Fitting a nanobody to a DUF1667 domain

This site asks a binder to satisfy charged side chains of both signs while covering the nonpolar surface that lies among them. It belongs to a DUF1667 domain-containing protein from a Christensenellaceae bacterium, where a helix offers lysine, arginine, tyrosine and isoleucine, and nearby loops add glutamates, prolines and a methionine.

The target sequence: MQEREIICVSCPMGCRMTVTLSENEVIKVENNTCKRGETYAKQECISPMRMITAVAPVKGSKTPISVKTEEPIPKDKIMAVMDEINSADFSTPIHIGDTLIEDVASTGVNVIATKTLL

The starting nanobody, of 126 residues: QVQLVESGGGPVEAGGSLRLSCAASGRTAKLYNFAWFRQAPGKEREFLSVLNYNGVTLSIADSVKGRFTMSRDPAKITVYLQMNGLKPEDTAVYYCAAIRAYYPYDIETADEYDDWGQGTQVTVSS

Computed backbone of the complex, before any changes:
């Protein structure tokens, strides 16, 4: 049994909730004032998503390339995503929006360039 | 955006069981939350249950708790609704819905969901 504290951002109340978890399941949510708070706590504890932004070296360039995941990815995949970005060999030309890594860390999400580097 | 196809509906006797399937396709479908809703004639769409991409049930409506269970096949983006102890009141069109949840949202509200299947009819006879 684990407990986590989550502050609800679903409404102006900002309830400070206590979430009890067991083996990736929410057992209970306490101190919520509405159903939305309970739902928010469950979602953030079980399936948090994060956008990844990073910079990476480019062969033959003094300027690194800036990249991001095209969409948010699961928080527990962040390390795998960063490892793949850091291990990739990038070379010019790169145009903003180019897909530099497909299906990063088996998420179905691409890593794209956020700047042009010629 | 994902494409959703429901199947497994049909007639069933009261007290019986039925398993609905929702097949999803699309590049990022494996990161979607999936929900089941139903709509009986003349009624508004009713939330039933929602499953996150990890296969965890985030919520289930009190009216079906203990009788309905969601699950998924992690190798294929197929989501299931197992319905046990069916009653005539469960007669409705059952819809699969999906959302790519970039941030927390109101998971029981139909308007929040971006992608919908065409629905499958479940008819429970006395």
């Amino acid at each position: 049994m684990q407990e986590r504290e989550i502050i609800c951002v679903s409404c102006p109340m900002g309830c400070r909730m206590t979430v009890t978890l067991s083996e990736n399941e929410v057992i209970k949510v306490e101190n919520n004032t509405c159903k939305r708070g309970e739902t928010y706590a469950k979602q953030e504890c079980i399936s948090p998503m994060r956008m990844i932004t990073a910079v990476a070296p480019v062969k033959g360039s003094k300027t690194p390339i800036s990249v991001k995941t095209e969409e948010p990815i699961p928080k527990d995949k962040i390390m795998a995503v960063m490892d793949e970005i850091n291990s990739a060999d990038f070379s010019t030309p790169i145009h903003i929006g180019d897909t530099l890594i497909e299906d990063v860390a088996s998420t179905g999400v691409n890593v794209i360039a956020t700047k042009t580097l010629l | 955006q994902v494409q959703l196809v429901e199947s497994g509906g049909g007639p069933v006797e009261a007290g019986g069981s039925l398993r609905l399937s929702c097949a999803a396709s699309g590049r990022t479908a494996k990161l979607y939350n999936f929900a089941w809703f139903r709509q009986a004639p003349g009624k508004e769409r009713e939330f039933l249950s929602v499953l996150n991409y990890n296969g965890v049930t985030l919520s289930i409506a009190d009216s079906v708790k203990g009788r309905f269970t969601m699950s998924r096949d992690p190798a294929k983006i197929t989501v299931y609704l197992q319905m046990n102890g069916l009653k005539p009141e469960d007669t409705a069109v059952y819809y699969c819905a999906a959302i790519r949840a970039y941030y927390p949202y109101d998971i029981e509200t139909a308007d929040e969901y971006d992608d919908w299947g065409q629905g499958t009819q479940v008819t429970v006879s006395s």

Numbering runs sequentially along each chain and follows no antibody scheme. All structures and binding outcomes here are computed, not measured. At the start, the binder's CDR1 lies against the target's loops, CDR2 meets the end of the helix around target Ile46, and CDR3 reaches from target Glu71 to target Lys35. Each variant is built on, and compared with, the current lead, meaning the best design so far.

1. Change Tyr53 to Phe in CDR2 and what you get is an improvement in predicted binding. Either ring rests against target Ser47, Met49 and Pro74, so the hydroxyl seems dispensable on this largely nonpolar patch. Hydrogen bonds also rearrange elsewhere, with the CDR3 backbone gaining bonds to target Arg36 and Thr39, so the benefit may not be wholly local. This variant becomes the current lead.

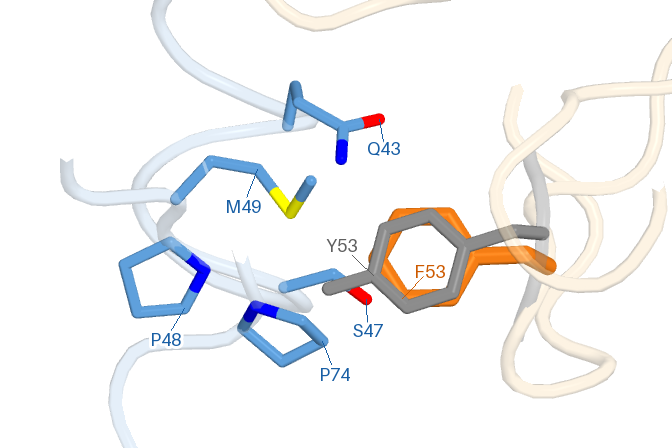
Tyr53 to Phe, with the old side chain in gray, the new one in orange, and target residues including Ser47, Met49 and Pro74 in blue. Only one of the repeated predictions is pictured each time, with dashes for its possible hydrogen bonds; the text counts only contacts that most of the models share.

2. Following Ala101 to Pro and Pro104 to Ile, both in CDR3, predicted binding is greatly reduced. In the lead, Ala101 only grazes target Gln43, while Pro104 lies against target Ser10, Arg36 and Tyr40 and makes a backbone hydrogen bond to that arginine. The variant cannot be placed on the target with confidence, and this result alone cannot assign the loss to either change.

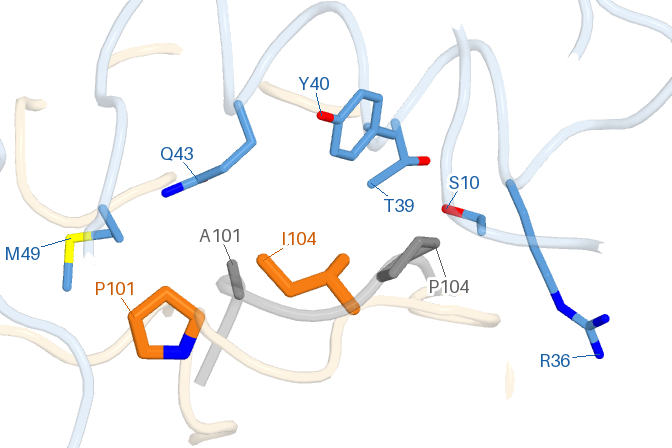
Ala101 to Pro and Pro104 to Ile, with target Ser10, Arg36, Tyr40 and Gln43.

3. When it comes to Val56 to Ile in CDR2 together with Pro104 to Ile, modelled binding stays about where it was. Ile56 covers target Ile46, as valine does. Ile104 keeps target Tyr40 and reaches Gln43 but gives up Ser10 and Arg36. Binder Tyr105 picks up that serine and binder Asp106 forms a salt bridge with the arginine, which may compensate. Neither change is kept.

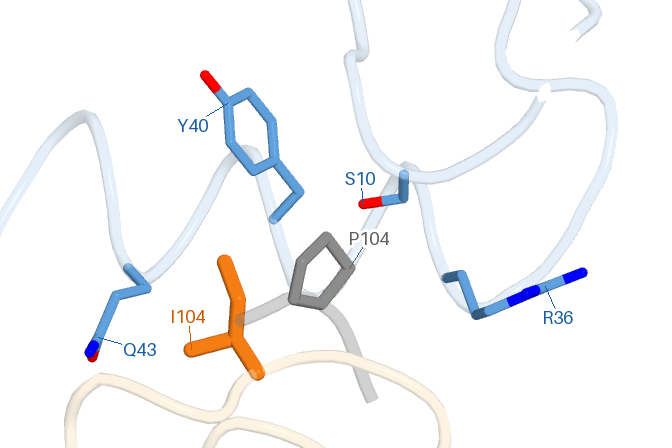
Pro104 to Ile beside target Ser10, Arg36, Tyr40 and Gln43.

4. According to the prediction, changing Pro104 to Tyr and Ile107 to Pro in CDR3 makes the binder better at holding the target. Tyr104 lies against target Ser10 and Tyr40 and preserves the backbone hydrogen bond to Arg36. Pro107 retains the contact with target Thr39 and adds Lys35. A broad ring and a locally stiffer backbone could both help, though this variant does not separate them. Both join Phe53 in the current lead.

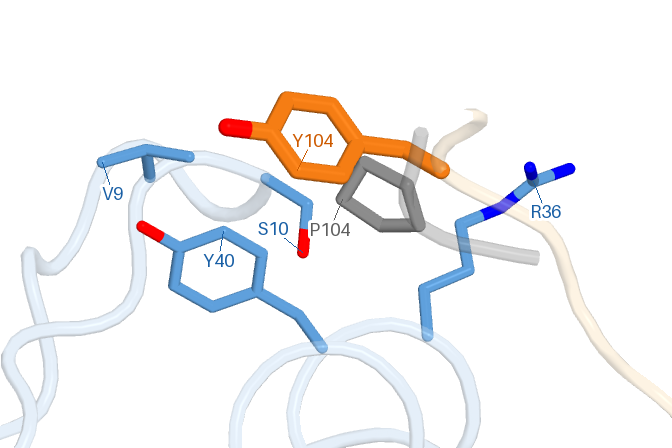
Pro104 to Tyr beside target Val9, Ser10, Arg36 and Tyr40.

5. The computed binding call for Val56 to Ile with Ala101 to Pro is a large loss. In the lead, Val56 sits on target Ile46 and Ala101 brushes target Gln43 and Met49. No reliable complex emerges for the variant, so there are no new contacts to read. Suspicion falls on the proline, which is shared with variant 2, and the lead stands.

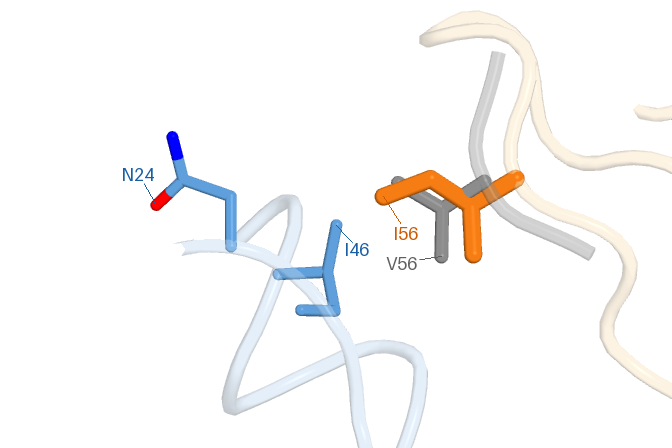
Val56 to Ile beside target Asn24 and Ile46.

6. Introduce Ala101 to Pro alone and what you get is a steep decline in predicted binding. Again the binder finds no convincing placement, so this change is sufficient for the damage. Since alanine hardly meets target Gln43 and Met49, the likelier cause is loop shape: proline removes a backbone NH and restricts the angles available to CDR3. Alanine stays.

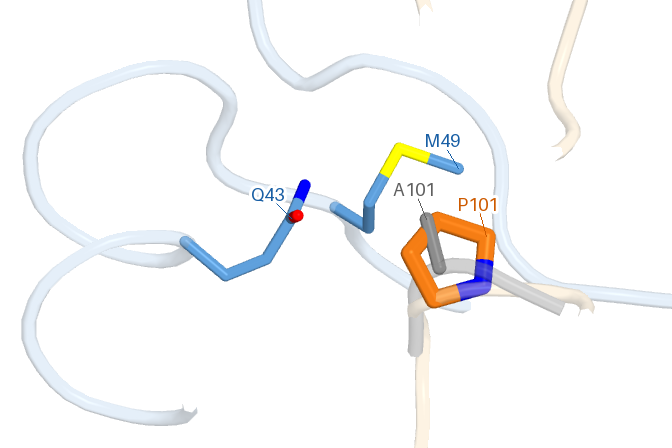
Ala101 to Pro with target Gln43 and Met49.

7. Following Val56 to Ile and Pro107 to Ile, expected binding is sharply reduced. Position 56 still touches target Ile46, whereas Ile107 keeps target Thr39 but loses Lys35. Nearby, binder Tyr104 leaves target Ser10 and binder Asp106 leaves target Arg36. The pattern suggests a disturbed CDR3, although either change could contribute, and both are dropped.

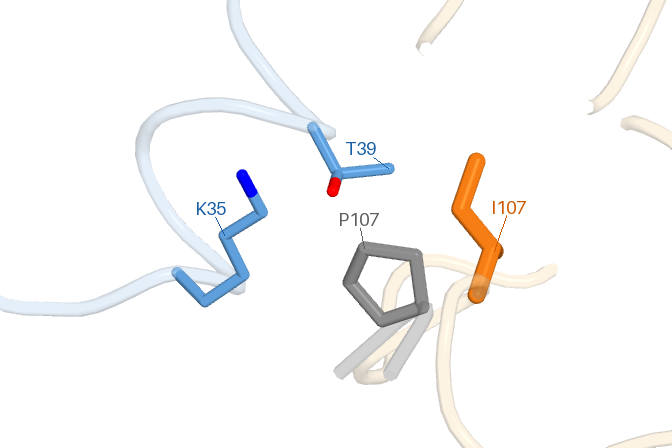
Pro107 to Ile beside target Lys35 and Thr39.

8. With Pro107 to Ile on its own, modelled binding gets much worse. The contact with target Lys35 goes again, binder Tyr104 loses both target Ser10 and its backbone bond to Arg36, and binder Tyr105 comes off target Thr39. Isoleucine is the starting residue here, but with tyrosine at 104 the loop appears to depend on proline to position its neighbours. Pro107 remains.

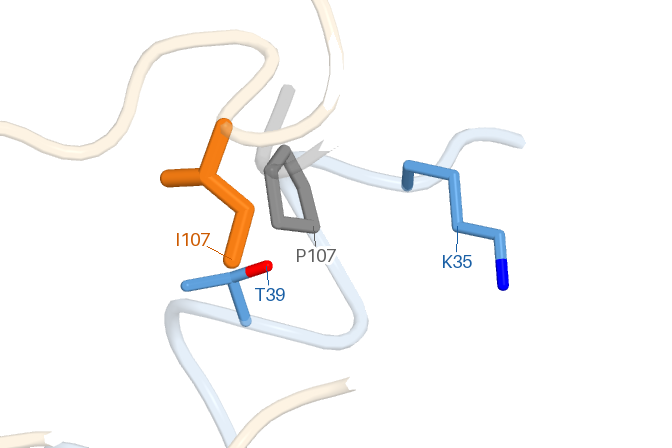
Pro107 to Ile as a single change, with target Lys35 and Thr39.

9. According to the prediction, Glu112 to Asp in CDR3 leaves the binder about as good at holding the target. The shorter side chain still forms the salt bridge with target Arg36, so either carboxylate seems able to reach. Binder Tyr104 loses its backbone bond to the same arginine at no evident cost, suggesting that this bond is not decisive by itself. The lead keeps glutamate.

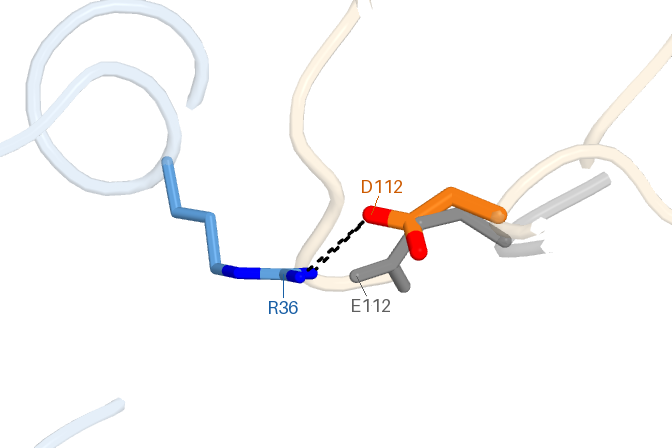
Glu112 to Asp beside target Arg36.

10. The computed binding call for Phe53 to Trp is a loss. The indole still meets target Ser47 and Pro74 but no longer Met49, and neighbouring binder Asn54 loses its hydrogen bond to target Ser47. Taken with the original tyrosine, this suggests that the patch prefers a compact, wholly nonpolar ring to a larger or more polar one. Phe53 is retained.

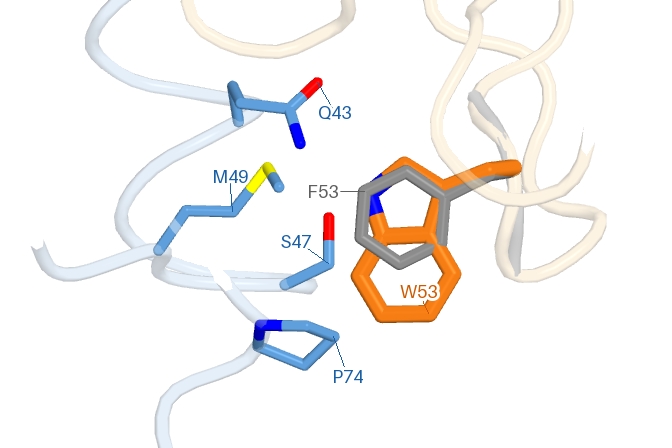
Phe53 to Trp among target Gln43, Ser47, Met49 and Pro74.

11. Change Tyr102 to Val in CDR3 and you get a large decline in predicted binding. Tyrosine spreads across target Met49, Glu71 and Pro72, while valine merely skims target Gln43 and is probably too short to span that surface. Binder Tyr103 finds new contacts with target Tyr40, Gln43 and Glu44, but these evidently do not make up the difference. The change is discarded.

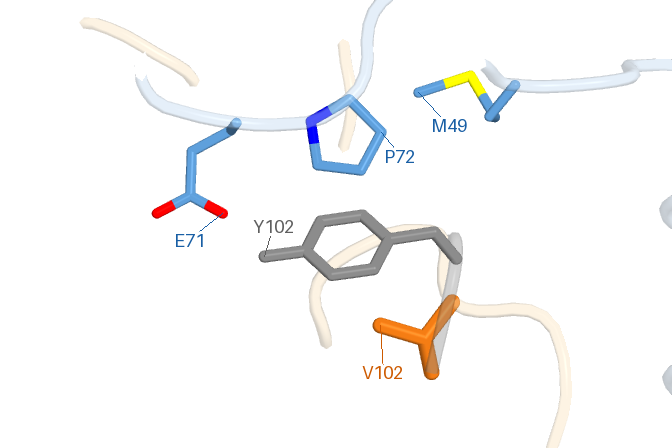
Tyr102 to Val with target Met49, Glu71 and Pro72.

12. Following Tyr104 to Met, modelled binding is greatly reduced. The packing against target Ser10 and Tyr40 and the backbone bond to Arg36 give way to glancing contact with target Thr39 and Gln43. Binder Tyr102, Tyr105 and Pro107 lose contacts too. Proline, isoleucine and tyrosine at 104 all reach target Tyr40, so the more flexible methionine may be failing to seat the loop there. The lead keeps Tyr104.

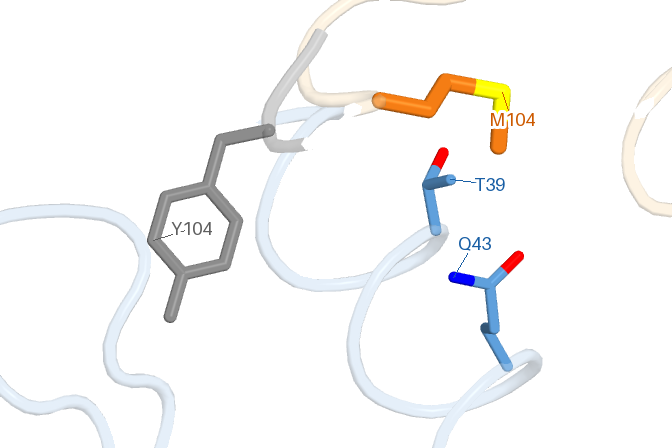
Tyr104 to Met near target Thr39 and Gln43, with the old binder laid onto the new pose.

13. When it comes to Tyr105 to Phe in CDR3, predicted binding gets worse. Both rings lie on target Thr39. Around target Gln43, a hydrogen bond from binder Asn33 is replaced by bonds from binder Asn52 and the Ala101 backbone. The tyrosine hydroxyl has no evident partner on the target, so the contacts do not explain the loss. Tyrosine stays.

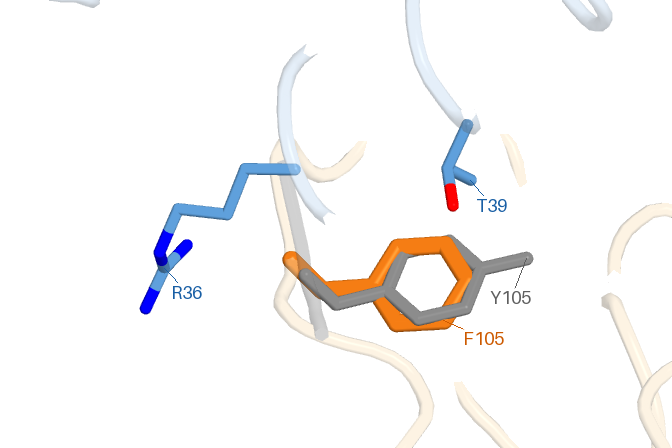
Tyr105 to Phe beside target Arg36 and Thr39.

14. According to the prediction, Val56 to Thr makes the binder better at holding the target. Threonine has valine's branched shape and still rests on target Ile46. Binder Asn52 moves its hydrogen bond from target Ser47 to Gln43, binder Asn54 loses its bond to that serine, and binder Pro107 slips off target Lys35. These mixed shifts offer no clear explanation, though a hydroxyl might suit a partly solvated position better than a methyl. Thr56 enters the current lead.

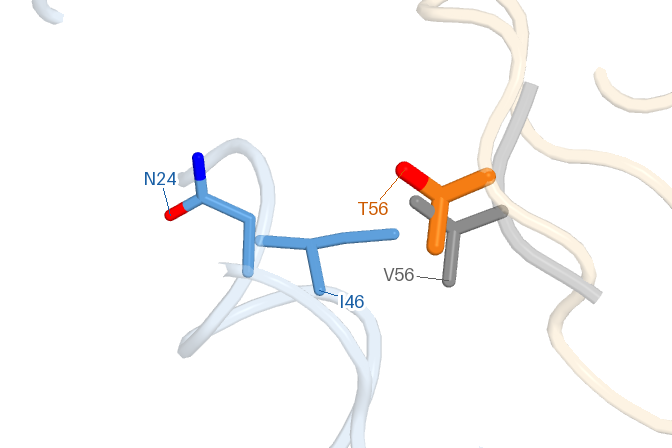
Val56 to Thr beside target Asn24 and Ile46.

15. The computed binding call for Lys30 to Gln in CDR1 is essentially no change. Glutamine gives up the salt bridge to target Asp103, keeps the hydrogen bond to the backbone of target Ser106 and adds contact with target Thr107. Binder Thr28 and Leu31 gain packing, which may offset losses at binder Arg27 and Phe53. The change is not carried forward.

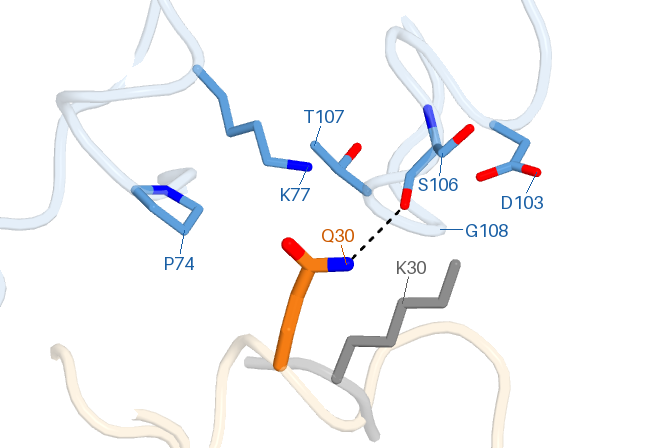
Lys30 to Gln near target Asp103, Ser106 and Thr107.

The best design overall is variant 14, which carries Tyr53 to Phe, Val56 to Thr, Pro104 to Tyr and Ile107 to Pro. It is predicted to bind far better than the starting nanobody, with moderate confidence in the modelled interface.

Its sequence: QVQLVESGGGPVEAGGSLRLSCAASGRTAKLYNFAWFRQAPGKEREFLSVLNFNGTTLSIADSVKGRFTMSRDPAKITVYLQMNGLKPEDTAVYYCAAIRAYYYYDPETADEYDDWGQGTQVTVSS

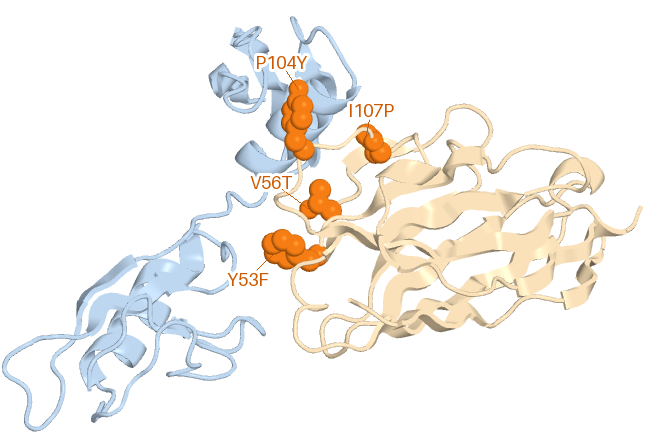
The whole final complex, with the target in pale blue, the binder in pale orange and the side chains that differ from the start as orange spheres.

Against this target, the predictions favor aromatic rings on two surfaces. Around target Met49, Pro72 and Pro74, they favor phenylalanine at binder position 53 and tyrosine at 102. Along the helix at target Thr39 and Tyr40, they favor tyrosines at binder positions 104 and 105, supported by proline at 107. Over target Ile46, small, branched threonine is the preferred residue among those tried at binder position 56.

Complementary charges complete the modelled interface: binder Arg27, Lys30 and Arg100 pair with target Glu70, Asp103 and Glu71, and binder Glu108 and Glu112 with target Lys35 and Arg36. The two charged binder positions tested are tolerant, accepting glutamine at 30 and aspartate at 112.

What the predictions disfavor in the binder is tryptophan at 53, removal of the hydroxyl at 105 and, most strongly, valine at 102, methionine at 104, a return to isoleucine at 107 alongside Tyr104, and proline at 101. Proline has to be judged position by position: within the same loop it is favored at 107 and very costly at 101, where the original side chain scarcely meets the target.